The target is the FAD assembly factor SdhE.

Target sequence: MSHDHRLRRLNFRAWHRGTKEADLLIGGFATRYAAGWNDAELRWFEAILDEQDVDVMGWAFGTIAVPPAFQGPLMDDLKKLDYVAVAMR

Starting nanobody, numbered sequentially along the chain: EVQLVESGGGLVQPGGSLRLSCAASGGSQDDELMGWFRQAPGKEREFVAAIFLNSGRTAYADSVKGRFTISADNSKNTAYLQMNSLKPEDTAVYYCAKHRPDGRIDWGQGTLVTVSS

In silico complex, binder last:
């Protein structure tokens, strides 16, 4: 799978979560950051996309403790929430 | 058609406070997201703050965290931006935006905030 194909697929998955709030948060995050990700970062985000949206949003909002497997710089970026601005462009 | 009307802008000294309001008319009460953006002269429009209308959760640009507070009164279709500890770099035209359930975004015409001694 080419890098560009992988990016298009993850962006589609990120924006089609099934609720508007999850689409805006997860989709906005992918749109803001994904173009600059290396393979390990892409794997991290693809694993995030396999998780339940209620958990991902709880991690981002700080209402649910982040599992060790997901901790790191990208989770720190997810918690910033400023990428929701992408949904308003 | 949804109309957004910003108010509360003005001239204020550094360290001062202002409260902006954004009243929406003709819109859906189930909108997902309202936010504030600003544009200083010669610069691109930048994100300031947003609020998820259903959950009440908020997001802020790093430059305003701890100084600005966004809130909403869904019964009045109004969002507020409380701006404290204002700095000259906060000088800008502030725009309200509202994300509708159908994915469309409505923009206000802007309110000028000038922070100057």
């Amino acid at each position: 799978m080419s890098h560009d194909h992988r990016l298009r697929r993850l962006n589609f998955r990120a924006w089609h979560r099934g609720t508007k709030e999850a689409d805006l948060l997860i989709g906005g995050f992918a749109t803001r950051y994904a173009a600059g990700w290396n393979d390990a970062e892409l794997r991290w985000f693809e694993a995030i996309l396999d998780e339940q949206d209620v958990d991902v949003m709880g991690w981002a909002f700080g209402t649910i403790a982040v599992p060790p497997a997901f901790q790191g710089p990208l989770m720190d970026d997810l918690k910033k929430l400023d990428y929701v601005a992408v949904a308003m462009r | 058609e949804v109309q957004l009307v910003e108010s509360g802008g003005g001239l204020v000294q550094p360290g001062g406070s202002l409260r902006l309001s954004c009243a929406a008319s003709g819109g859906s009460q189930d909108d997902e997201l309202m936010g504030w953006f600003r544009q200083a002269p010669g610069k691109e429009r930048e994100f300031v703050a947003a609020i998820f209308l259903n959950s009440g959760r908020t997001a802020y640009a790093d430059s305003v965290k701890g100084r600005f507070t966004i809130s909403a009164d869904n019964s009045k279709n109004t969002a507020y931006l409380q701006m404290n500890s204002l700095k000259p770099e906060d000088t800008a035209v502030y725009y309200c935006a509202k994300h509708r359930p159908d994915g469309r975004i409505d923009w206000g015409q802007g309110t000028l905030v000038t922070v100057s001694s």

Every structure and every verdict on binding here is computed rather than measured.

## Step 1: Phe52→His and Arg57→Ile

In the binder's CDR2, Phe52 rests on the target's Glu21, Leu24 and Val84, and Arg57 lies against its Phe61. My guess from the prediction is that these swaps weaken binding, so the starting design stays. No reliable pose emerges, but the smaller, more polar histidine may cover leucine and valine less well.

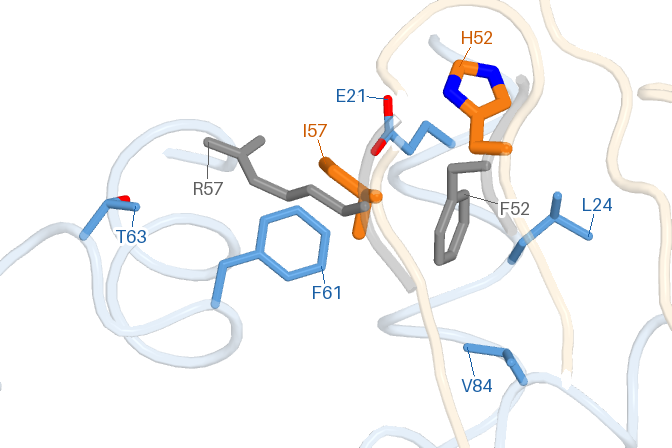
Phe52→His and Arg57→Ile overlaid on the earlier pose near target Glu21, Phe61 and Val84, with old side chains gray, new ones orange and target residues blue. These views use one predicted model apiece and draw its polar contacts as dashes; only those that persist from model to model count as bonds in the text.

## Step 2: Phe52→Tyr and Arg57→Tyr

The same two residues, facing the target's Glu21, Leu24, Val84 and Phe61, now become tyrosines. The pair is predicted to weaken binding and is dropped. The binder's placement is again uncertain. Burying a hydroxyl at position 52 could be costly, though either swap may be responsible.

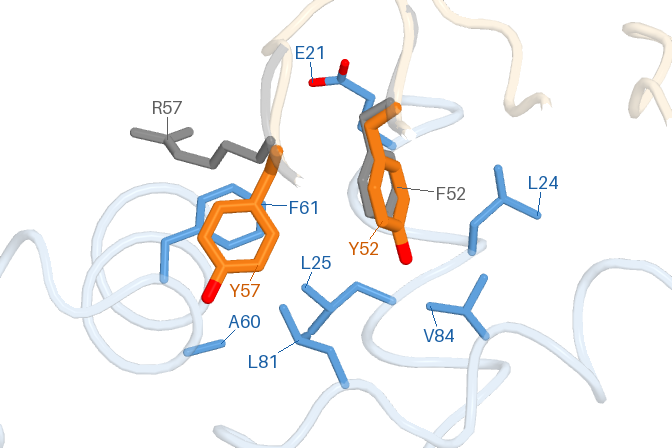
Phe52→Tyr and Arg57→Tyr near target Glu21, Leu24, Phe61 and Val84.

## Step 3: Arg57→Lys and Pro101→Asp

Arg57 leans on target Phe61, while Pro101 in CDR3 grazes target Lys20. The outcome is a more stable modelled complex, which becomes the best design so far.

Lys57 keeps the Phe61 contact, Asp101 makes a backbone hydrogen bond with Lys20, and binder Glu32 now reaches target Leu24. An acid near Lys20 may also help electrostatically, but I cannot separate the two swaps.

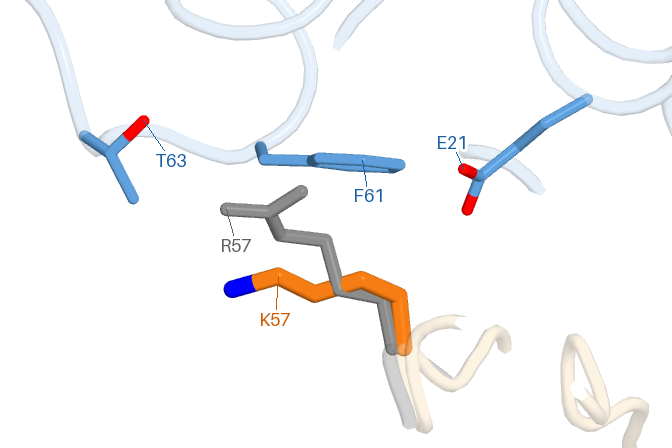
Arg57→Lys beside target Glu21, Phe61 and Thr63.

## Step 4: Ser55→Lys and Ala59→Tyr

In CDR2, Ser55 hydrogen-bonds to target Glu21 and Ala59 sits against target Leu81. From what the model says, these swaps likely diminish binding sharply, and neither is kept. There is no dependable pose to inspect, but a tyrosine ring may not fit where a methyl group sat.

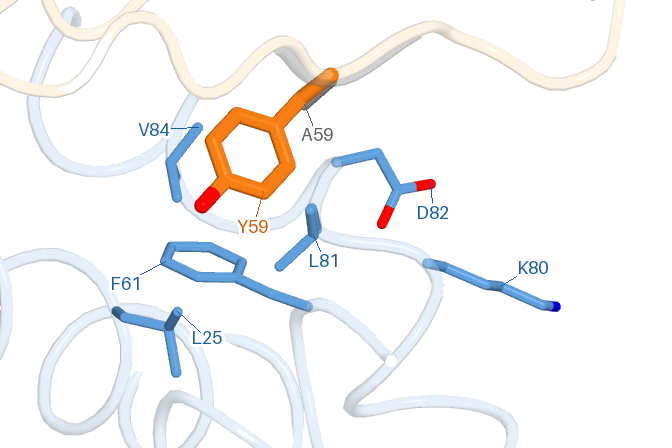
Ala59→Tyr overlaid on the earlier pose, near target Leu81, Asp82 and Val84.

## Step 5: Glu32→Trp and Ser55→His

Glu32 in CDR1 touches the target's Lys20 and Leu24, and Ser55 bonds to its Glu21. I read the prediction as leaving binding about unchanged, so the best design so far stands.

Trp32 covers target Glu21 and Leu24, and His55 trades the hydrogen bond for contact with target Phe61. Binder Phe52 exchanges target Glu21 for Leu81. The gains and losses seem to cancel.

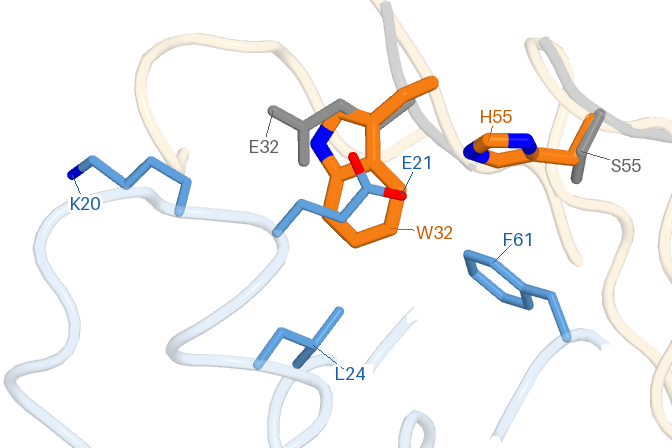
Glu32→Trp and Ser55→His near target Lys20, Glu21, Leu24 and Phe61, with the old binder overlaid on the new pose.

## Step 6: Glu32→Gln, Leu33→Pro and His99→Phe

All three old residues meet target Leu24. Glu32 also touches the target's Lys20, Leu33 its Val84 and Met88, and His99, in CDR3, its Ala87. The calculation predicts much weaker binding, and the set is discarded.

The pose is unresolved. I suspect the proline, which lacks leucine's reach and constrains the CDR1 backbone, but its effect is not isolated.

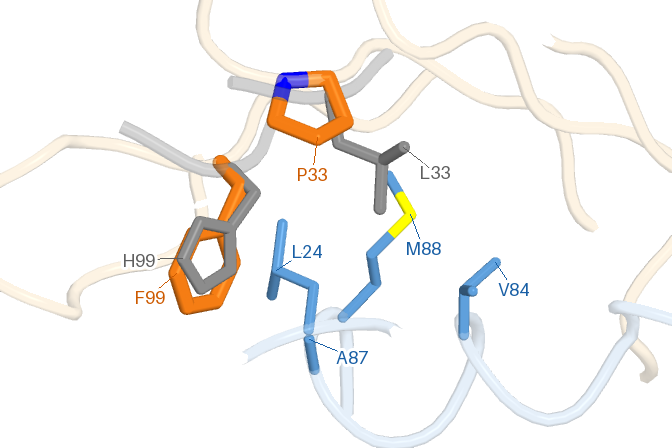
His99→Phe and Leu33→Pro overlaid on the earlier pose, with target Leu24, Val84, Ala87 and Met88.

## Step 7: Glu32→Ile, Asp102→Ser and Ile105→Thr

Glu32 lies on target Lys20 and Leu24. In CDR3, Asp102 has no consistent partner and Ile105 touches target Met88. Together the swaps stabilize the predicted complex, and all three carry forward.

Ile32 keeps both neighbours, and its hydrocarbon plausibly suits Leu24. Thr105 stays on Met88 and adds a hydrogen bond to the backbone of target Ala87, something isoleucine's side chain cannot do. Binder His99 also picks up Met88, while Ser102 remains free. Any of these changes could contribute.

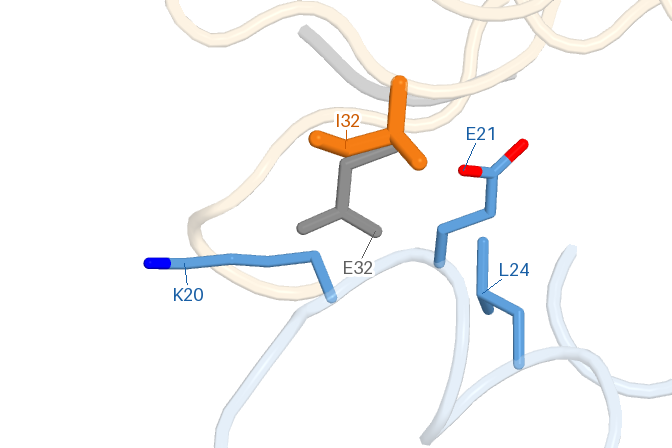
Glu32→Ile beside target Lys20, Glu21 and Leu24.

## Step 8: Leu33→Val and Gly35→Val

In CDR1, Leu33 spans the target's Leu24, Val84 and Met88, and Gly35 just brushes Met88. According to the model, binding likely falls a long way, so both swaps are left behind.

Val35 gains Met88, but Val33 reaches only Leu24. Binder Ile32 and Phe52 both lose Leu24, and binder His99 loses a hydrogen bond to the target's Ala87 backbone. Shortening one side chain while enlarging another seems to unsettle the surrounding packing.

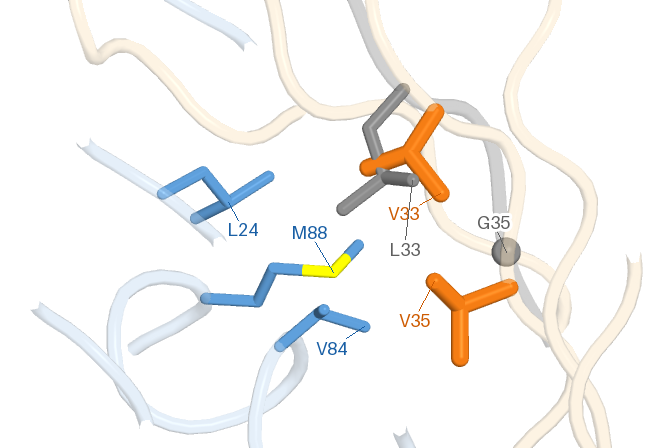
Leu33→Val and Gly35→Val with target Leu24, Val84 and Met88.

## Step 9: Leu33→Phe and Ser55→Asn

Leu33 sits among target Leu24, Val84 and Met88, while Ser55 bonds to target Glu21. Going by the prediction, I expect far weaker binding, and the pair is dropped. No convincing complex appears. A rigid ring may be the wrong shape for leucine's space, though the asparagine could share the blame.

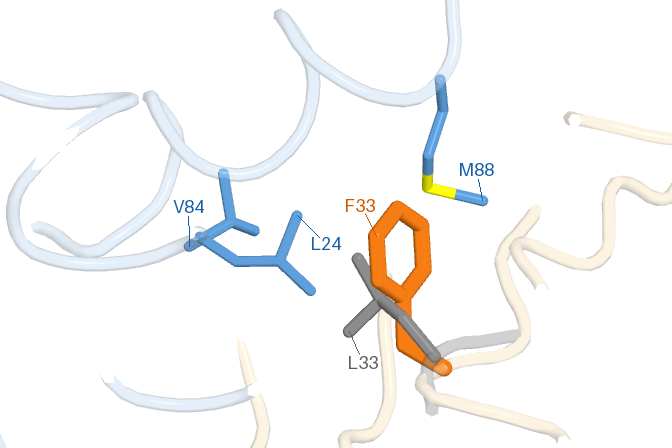
Leu33→Phe overlaid on the earlier pose, among target Leu24, Val84 and Met88.

## Step 10: Gly35→Ser and Ala59→Gly

Gly35 skims target Met88, and Ala59 meets target Leu81. These swaps are computed to weaken binding greatly and are not kept. With no trustworthy pose, contacts cannot explain so large a drop. Losing a methyl against Leu81 and adding a hydroxyl near Met88 are both plausible costs.

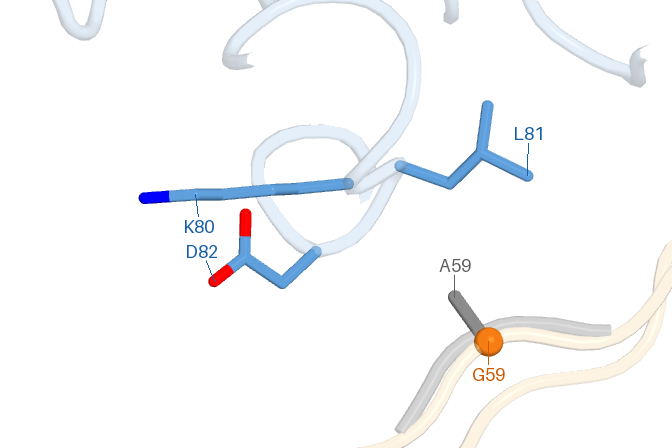
Ala59→Gly overlaid on the earlier pose, by target Lys80, Leu81 and Asp82.

## Step 11: Asn54→Arg and Ser55→Phe

Asn54 in CDR2 has no lasting contact, and Ser55 has its hydrogen bond to target Glu21. The result is a far more stable predicted complex, now the best design so far.

Arg54 forms a salt bridge with Glu21, and Phe55 lies across the target's Glu21, Met57 and Phe61. Binder Ile32 gains Glu21, while binder Phe52 gives up target Leu24. The swaps probably complement each other, with arginine satisfying the acid while the ring covers nonpolar surface next to it.

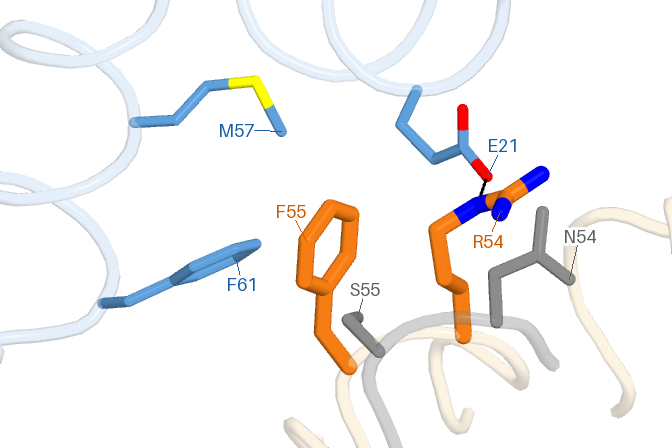
Ser55→Phe and Asn54→Arg with target Glu21, Met57 and Phe61.

## Step 12: Thr58→Ala and Gly103→Leu

Thr58 in CDR2 hardly reaches target Leu81, and Gly103 in CDR3 has no regular partner. The model suggests little effect on binding, so neither swap is adopted. Ala58 stays peripheral. Leu103 finds target Lys20, but the binder's framework Phe37 loses target Ala85, perhaps offsetting the gain.

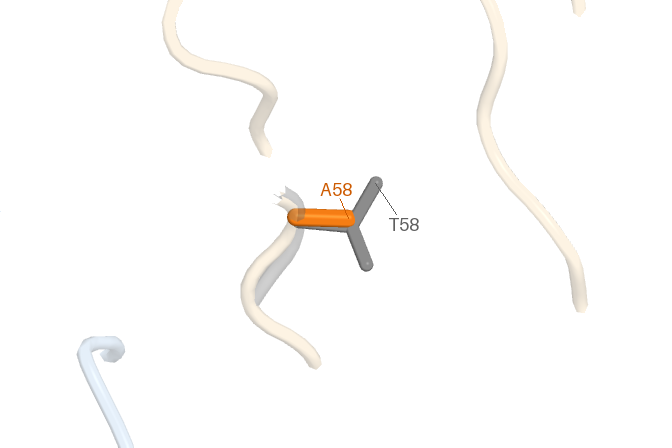
Thr58→Ala, with no target residue close enough to draw.

## Step 13: Leu33→Glu, Ala50→Leu and Asp101→Tyr

Leu33 contacts the target's Leu24, Val84 and Met88. Ala50 in CDR2 only grazes Val84, as Asp101 now does target Lys20. My reading of the model is that binding weakens severely, and the set is rejected.

Glu33 retains only Met88, and the Ile32 and Phe37 contacts with target Glu21 and Ala85, respectively, disappear. Leu50 does reach target Val84 and Ala85, and Tyr101 lies on Lys20 and hydrogen-bonds to Glu21. Such gains probably cannot repay putting a charge in a hydrophobic patch.

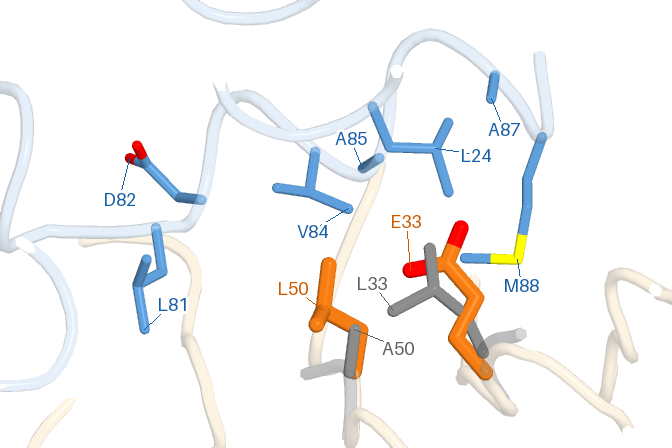
Leu33→Glu and Ala50→Leu near target Leu24, Val84, Ala85 and Met88.

## Step 14: Thr58→Ala, His99→Val and Gly103→Leu

The two peripheral swaps from step 12 return with one at His99, which touches target Leu24, Ala87 and Met88 and bonds to the Ala87 backbone. Binding is predicted to stay about level, and nothing carries forward.

Val99 keeps only Met88, while Leu103 covers target Lys20 and Leu24. The histidine looks replaceable here, possibly because the leucine takes over Leu24.

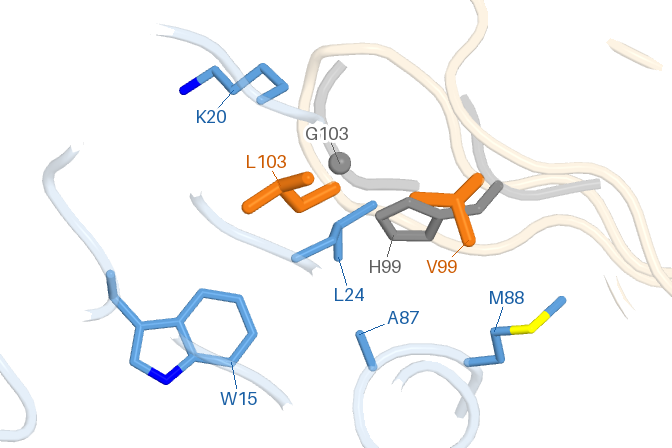
His99→Val and Gly103→Leu near target Lys20, Leu24, Ala87 and Met88.

## Step 15: Gly35→Phe and Phe52→Trp

Gly35 lies at the edge of target Met88, and Phe52 now rests on target Glu21, Phe61 and Val84. The swaps strongly destabilize the modelled complex and are dropped.

Phe35 reaches the target's Val84, Ala85 and Met88, and Trp52 adds its Leu24 and Leu25. However, binder Leu33 loses Leu24 and Met88, and binder His99 loses target Ala87. The larger rings seem to win their contacts by displacing better-fitting neighbours.

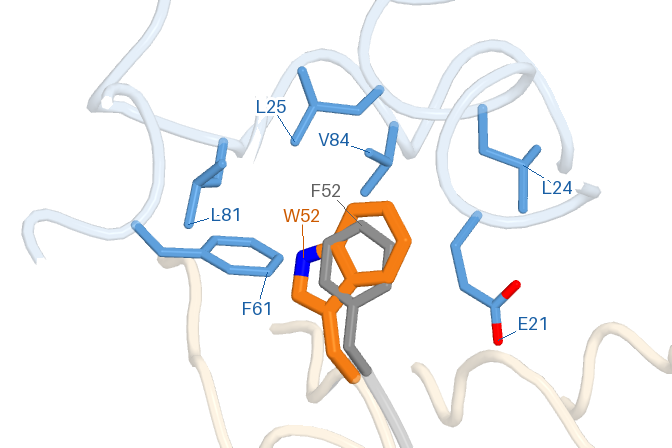
Phe52→Trp among target Glu21, Leu24, Leu25, Phe61 and Val84.

## Step 16: Gly35→Ser, Ala50→Asn and Phe52→His

Gly35 and Ala50 lightly touch target Met88 and Val84 respectively, and Phe52 covers target Glu21, Phe61 and Val84. From the model, binding likely drops steeply, so the best design so far holds. No clear pose forms. Three polar groups facing a mostly greasy surface would presumably shed water without finding enough partners.

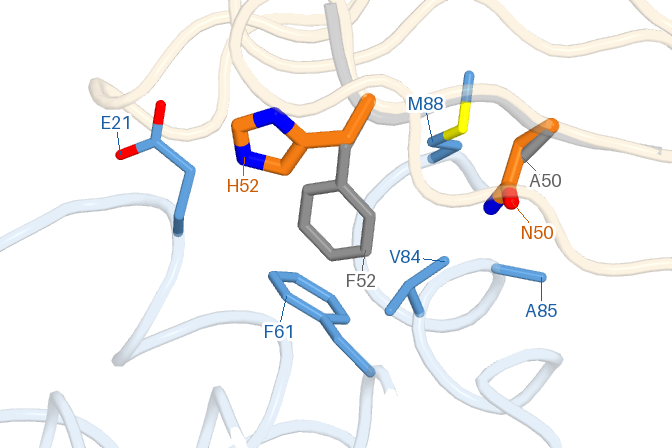
Phe52→His and Ala50→Asn overlaid on the earlier pose, near target Glu21, Phe61 and Val84.

## Step 17: Ile32→Phe and Phe52→Met

Ile32 touches the target's Lys20 and Glu21, and Phe52 its Glu21, Phe61 and Val84. I expect from the prediction that binding is much weaker, and neither swap stays.

Phe32 trades Glu21 for target Leu24, and Met52 loses Val84. Binder Phe37 leaves target Ala85, while binder Ala59 gains target Asp82. Flexible methionine may be a poor substitute for the flat ring, though Phe32 could also matter.

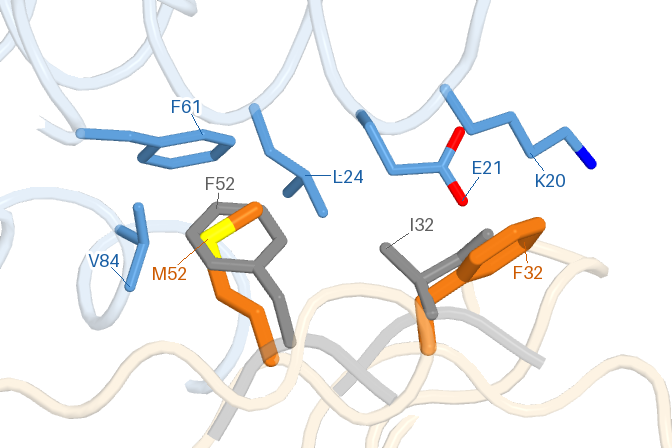
Phe52→Met and Ile32→Phe with target Lys20, Glu21, Leu24, Phe61 and Val84.

## What SdhE wants from a binder

The best design overall comes from step 11 and is predicted to bind far better than the start. It carries Glu32→Ile, Asn54→Arg, Ser55→Phe, Arg57→Lys, Pro101→Asp, Asp102→Ser and Ile105→Thr.

Final sequence: EVQLVESGGGLVQPGGSLRLSCAASGGSQDDILMGWFRQAPGKEREFVAAIFLRFGKTAYADSVKGRFTISADNSKNTAYLQMNSLKPEDTAVYYCAKHRDSGRTDWGQGTLVTVSS

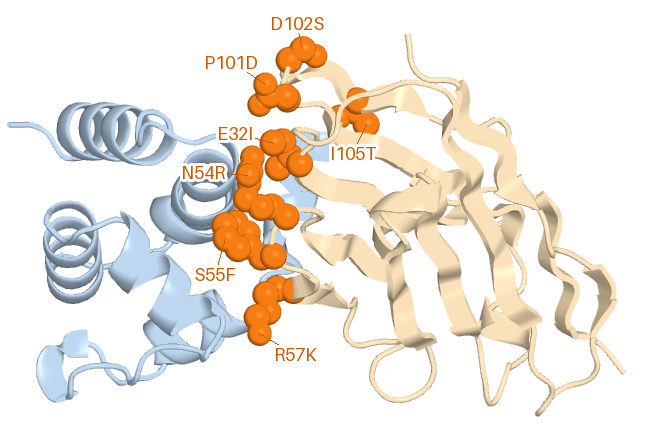
The final complex, with the target pale blue, the binder pale orange and side chains that differ from the start as orange spheres.

The predictions favor a closely fitted hydrophobic core against the target's helices. Binder Leu33 spans target Leu24, Val84 and Met88, and binder Phe52 bridges target Glu21, Phe61 and Val84. The binder's Gly35, Ala50 and Ala59 stay small, while its framework Phe37 and Phe47 flank target Ala85.

The predicted gains come around that core. In CDR2, they favor a cation at 54 for target Glu21, an aromatic ring at 55 for target Met57 and Phe61, and lysine at 57 along Phe61. Elsewhere they favor isoleucine at 32 beside target Lys20, and hydrogen-bonding side chains at 105 and, less strictly, 99 for the target's Ala87 backbone.

They argue against adding charge, polarity or bulk to the core, or trimming it. Every variant altering binder position 33, 35, 50, 52 or 59 is predicted to bind worse, even when it adds contacts, though each carries several swaps and no single one can be blamed with certainty.